A leucine on a helix, flanked by a threonine and a phenylalanine, lay in the middle of the site on Ribonuclease P protein component 2 from Thermoplasmata. The binder was a nanobody of 126 residues. All structures and binding effects described here, however plausible, were computed rather than measured.

Target sequence: MVPHGAGKKNRHRYIGFIIANTEKKLSRREVNNGIKQAFFTLFKEDKPEHFGVKLVRFNGKEGVLHCFHKHKNDIIRLLQSINKINGEHVKLKTVGTSGTIRSLNKKFFNGRLKR

Starting nanobody: DVQLVESGGGLVQAGGSLRLSCAASGFTFSDYNMYWGRQAPGKGREWVSGILGDGSLTAYASSVKGRFTISRDNAKNTLYLQMNNLKPEDTALYYCVKSSSSGGISGGGGREYDYWGQGTQVTVSS

Residues were numbered sequentially along each chain, without an antibody numbering scheme. In the starting model, that target leucine, L42, was surrounded by the nanobody's framework W47 and its CDR2 residues L52, L57 and A59. Binder N33 in CDR1 and S99 in CDR3 hydrogen-bonded to target S81 and T41, respectively, while the backbones of binder D31 and S62 bonded to target N83 and E45. Each mutant was compared with the reference, meaning the best design up to that point.

With S102P in CDR3, the binder was predicted to rank far below the reference, which was still the starting design. The serine had only grazed target Q37, K84 and I85, and the mutant could not be placed reliably. Proline restricts the backbone and removes its amide hydrogen, so the loop may have lost a shape it needed.

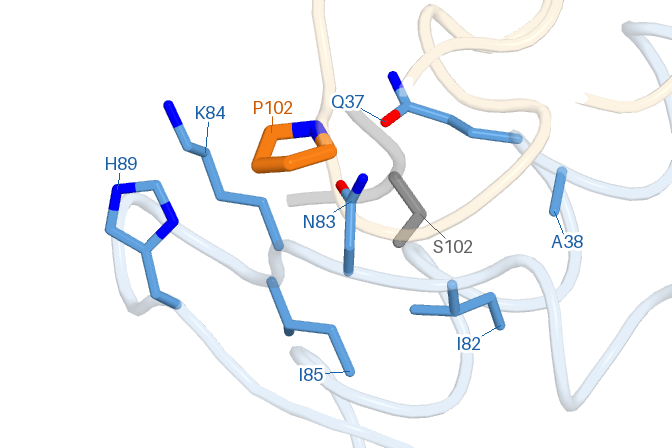
S102P laid onto the earlier pose near target Q37, K84 and I85, with the old side chain gray, the new one orange and target residues blue. Dashes in these pictures mark polar contacts in a single prediction; the description keeps to bonds found in a majority of the models.

Relative to the reference, G108V in CDR3 was predicted to bind far worse. The glycine had made no persistent contact with the target, and the valine mutant had no dependable pose. Lost contacts could not explain this, but a branched side chain may have hindered the bending of this glycine-rich loop.

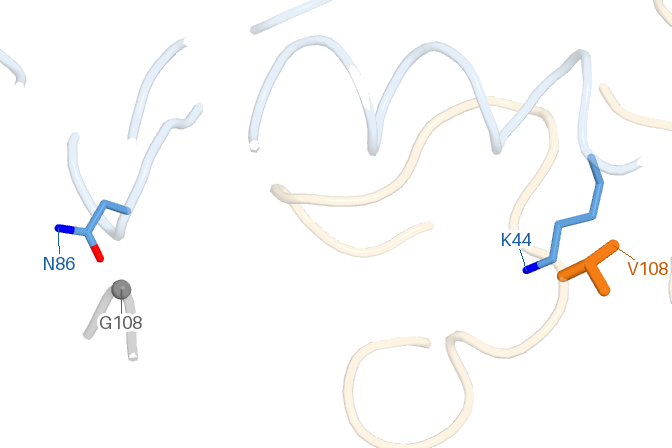
G108V laid onto the earlier pose, with target K44 and N86.

G108A was predicted to render the binder far less potent at binding the target. Even a single added methyl group left the binding mode uncertain. Taken with the valine result, this suggested that position 108 needed either the backbone angles open to glycine or the absence of a side chain.

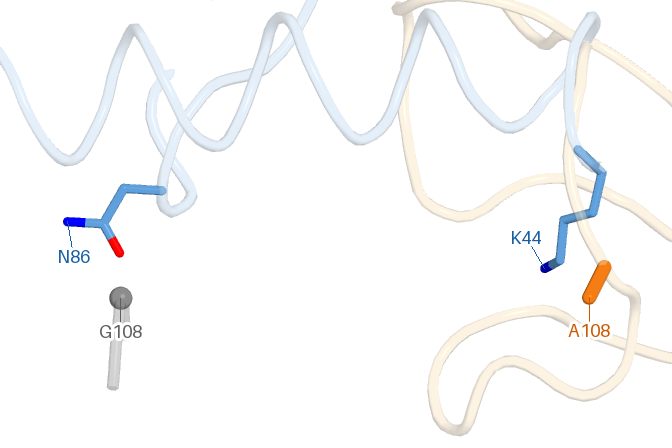
G108A laid onto the earlier pose, with target K44 and N86.

With A59D in CDR2, the binder fell far below the reference in predicted binding. The alanine had rested against target L42 and F43, and no trustworthy complex emerged with aspartate. A carboxylate pressed against these nonpolar side chains would give up water without gaining a partner, a plausible cost on top of its greater size.

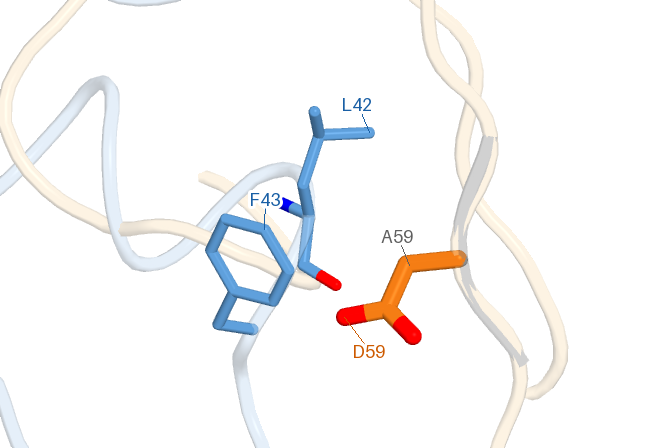
A59D laid onto the earlier pose, with target L42 and F43.

Relative to the reference, the CDR3 double mutant G104R and I105T was predicted to bind better. Binder G104 had brushed target Q37 and N86, and the arginine only brushed Q37. Binder I105 had lacked a steady contact, whereas the threonine lay against the target's N33. A smaller, polar side chain may have suited that amide-bearing surface, but this comparison could not divide the credit between the replacements. Both were carried forward in the new reference.

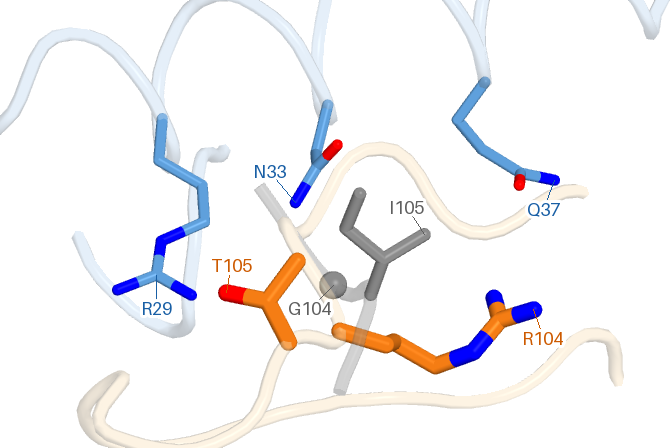
G104R and I105T, with the old binder laid onto the new pose near target R29, N33 and Q37.

L52P in CDR2 was expected to render the binder far less potent. The leucine had fitted against target L42, R77, L78 and S81, and with proline the prediction settled on no reliable arrangement. The ring may have distorted the CDR2 backbone while offering the wrong shape for this patch.

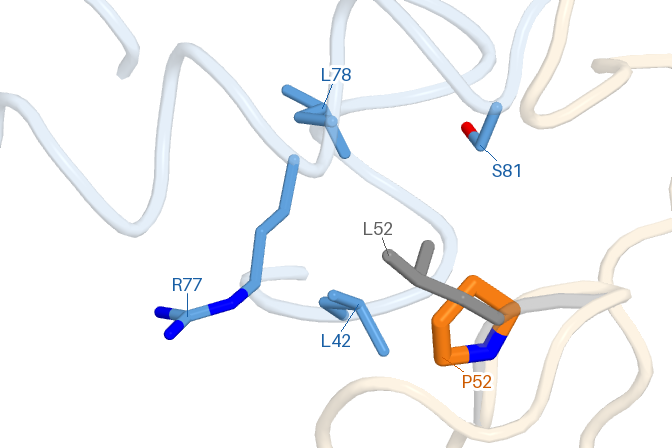
L52P laid onto the earlier pose, with target L42, R77, L78 and S81.

With N33V in CDR1, the binder ranked above the reference in computed binding. The asparagine had touched target T41 and hydrogen-bonded to S81, and valine kept only the T41 contact. The pose shifted, bringing binder Y35 against target K44 and binder L57 against F43. Meanwhile, binder W47 lost its hydrogen bond to the T41 backbone and its contact with L42, and binder L52 left L78.

The new nonpolar packing apparently outweighed those losses, perhaps because hydrogen bonds at an interface often do little more than replace bonds to water. N33V joined the reference.

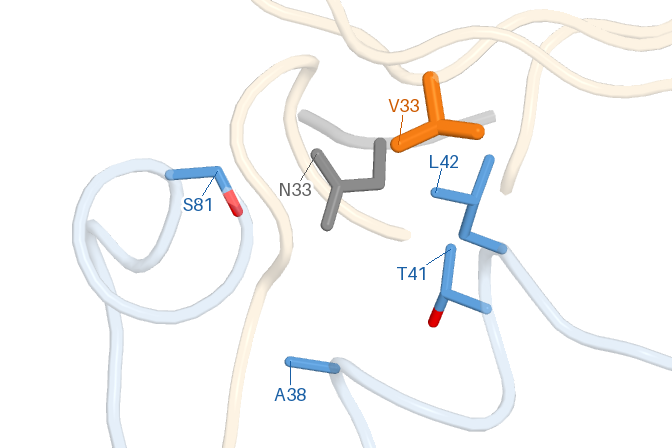
N33V, with target A38, T41, L42 and S81.

Relative to the reference, A59M in CDR2 together with S102V in CDR3 was expected to bind far worse. Binder A59 had sat against target L42 and F43, and S102 had by then only skimmed N83. The mutant yielded no convincing pose. Methionine may have overfilled the alanine's space, or valine may have disturbed the loop. Neither was tested alone, and both positions had already been sensitive to other replacements.

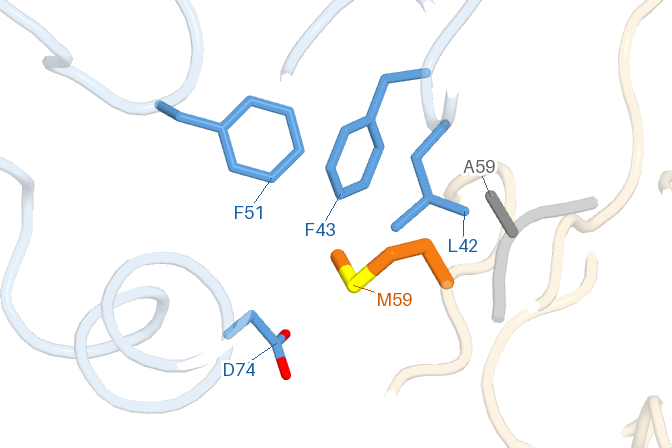
A59M, with target L42, F43, F51 and D74.

The CDR2 pair I51T and L52F was predicted to render the binder far less potent. Binder I51 had made only marginal contact with target L42, while L52 had leaned on L42 and S81. The mutant's placement was uncertain. Threonine might have weakened the nanobody's internal packing, or phenylalanine might have crowded the interface, and this pair could not distinguish the two.

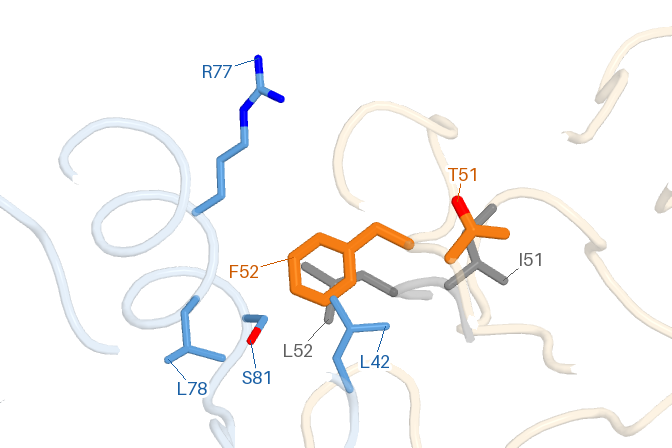
I51T and L52F, with target L42, R77, L78 and S81.

With L52F alone, the binder ranked far below the reference in modelled binding. Again, the leucine's contacts with target L42 and S81 gave way to an unreliable pose. Phenylalanine was thus sufficient for a large predicted loss, probably because its rigid ring did not fit between the two target helices. The effect of I51T remained unknown.

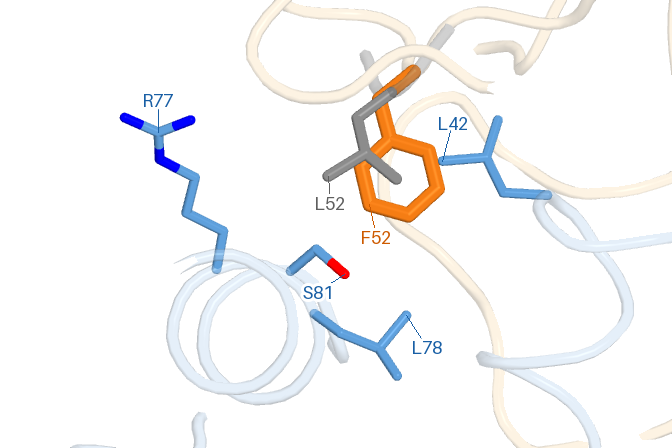
L52F, with target L42, R77, L78 and S81.

Relative to the reference, S56Q in CDR2 was predicted to bind better. Serine and glutamine alike made only glancing contact with target R77. A longer polar side chain was chemically reasonable beside an arginine, but the contacts did not account for the gain. S56Q was carried forward.

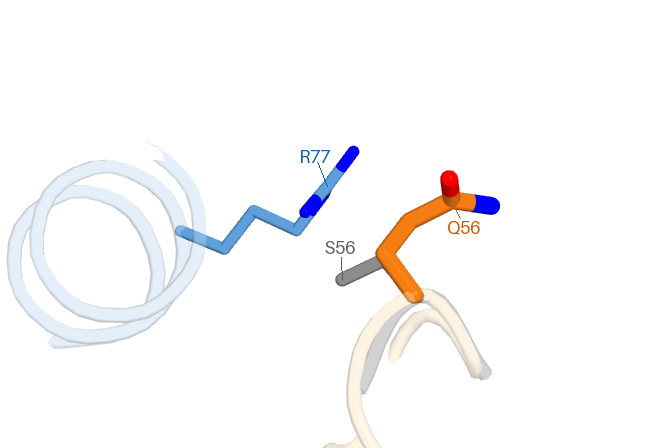
S56Q, with target R77.

T105I, which restored the original CDR3 residue, was expected to render the binder far less potent. In the reference, the threonine now lay against target Q37, and the isoleucine mutant could not be positioned with confidence. Threonine's smaller size or its hydroxyl may have suited that polar neighbor. Because the starting design had accommodated isoleucine, the preference seemed to depend on the other replacements or the shifted pose.

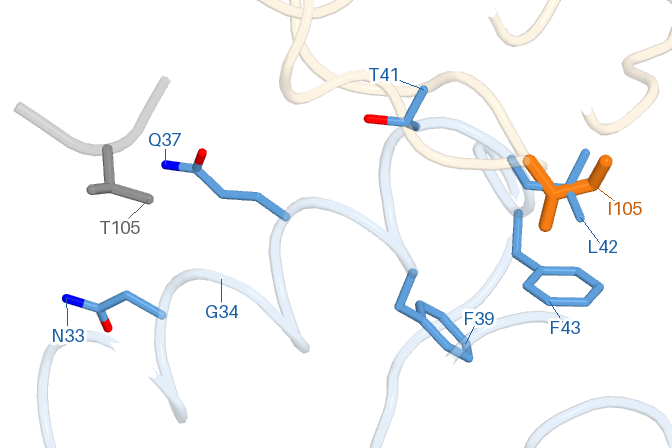
T105I laid onto the earlier pose, with target N33, Q37 and T41 among the residues drawn.

With I51L in CDR2, the binder was predicted to rank alongside the reference. Both isomers stayed at the fringe of target L42, and although binder Q56 gained contact with target R77, this brought no clear benefit. The exact branching at position 51 seemed to matter little, and the reference kept its isoleucine.

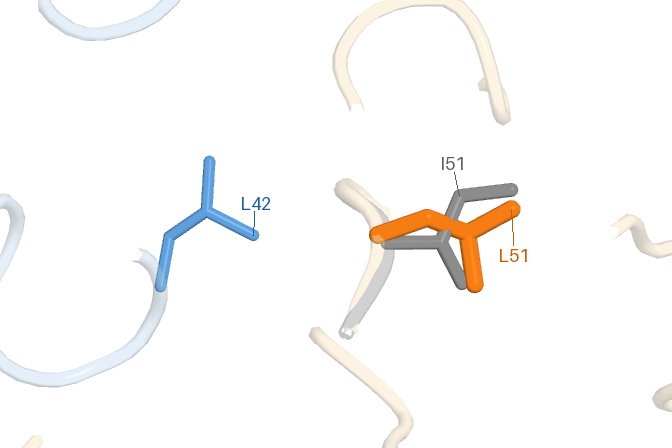
I51L, with target L42.

Relative to the reference, L57F in CDR2 was computed to bind far worse. The leucine had nestled among target L42, F43 and D74, and phenylalanine left no dependable pose. The replacement was still hydrophobic, so the likelier problem was shape, with a broad, flat ring forced into a space that had fitted leucine.

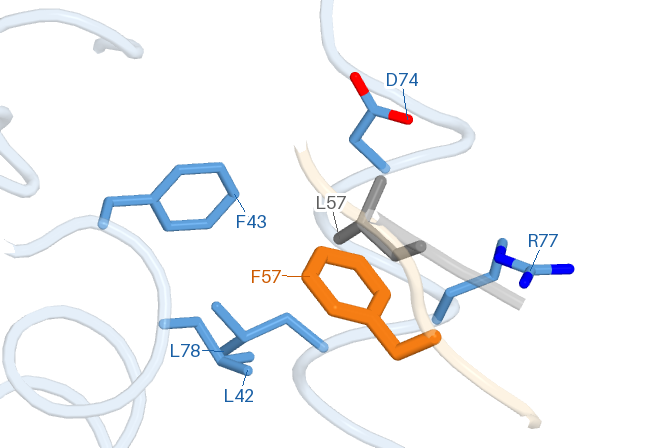
L57F, with target L42, F43, D74, R77 and L78.

L52V was predicted to render the binder more potent. The leucine had contacted target L42, R77 and S81 in this reference, and valine kept L42 and S81. The pose shifted, binder L57 gained contacts with target R77 and L78, and the backbone of binder D31 regained its hydrogen bond to target N83.

The shorter side chain may have let neighboring residues settle closer to the target. That reading fitted the phenylalanine result, while proline, though also small, would have constrained the backbone. L52V was kept.

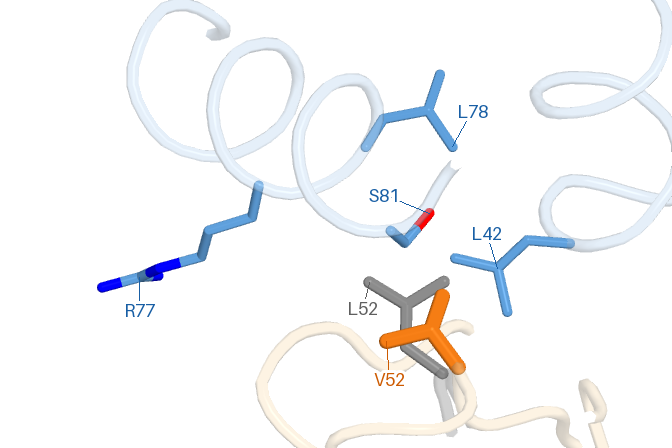
L52V, with target L42, R77, L78 and S81.

The best design overall carried N33V, L52V, S56Q, G104R and I105T. It had a confidently modelled interface and was predicted to bind far better than the start.

Final nanobody: DVQLVESGGGLVQAGGSLRLSCAASGFTFSDYVMYWGRQAPGKGREWVSGIVGDGQLTAYASSVKGRFTISRDNAKNTLYLQMNNLKPEDTALYYCVKSSSSGRTSGGGGREYDYWGQGTQVTVSS

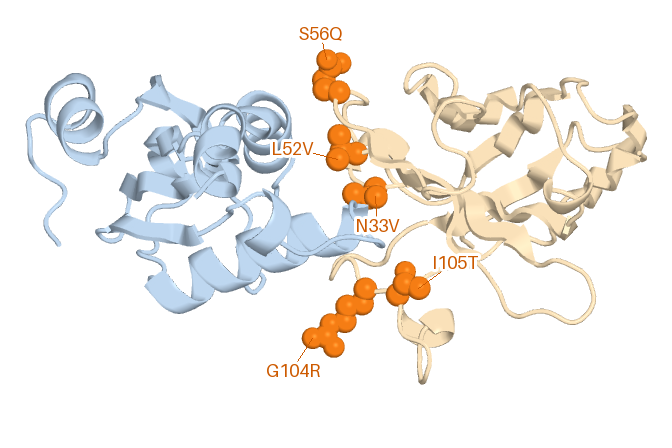
The whole final complex, with the target pale blue, the binder pale orange and the side chains that differ from the start as orange spheres.

The predictions favored a binder that covered target L42 and its neighbors with compact nonpolar side chains. These were valine at 52 against L42 and S81, alanine at 59 against L42 and F43, and leucine at 57 reaching L42, F43, D74, R77 and L78. Valine at 33 was preferred to asparagine beside target T41.

Around this center, the favored design laid aromatic Y35 and W47 against target K44, with W47 also meeting E45. The backbones of binder D31, S62 and S102 hydrogen-bonded to target N83, E45 and Q37, respectively. At the edges, the predictions preferred glutamine at 56 and threonine at 105, the latter in the company of R104, whose own contribution was never isolated.

They disfavored phenylalanine at 52 or 57, aspartate at 59, proline at 52 or 102, and even a small side chain in place of G108. In these models, the target rewarded a close aliphatic fit around L42, with little room for added bulk and an apparent need for CDR3 to keep its freedom to bend.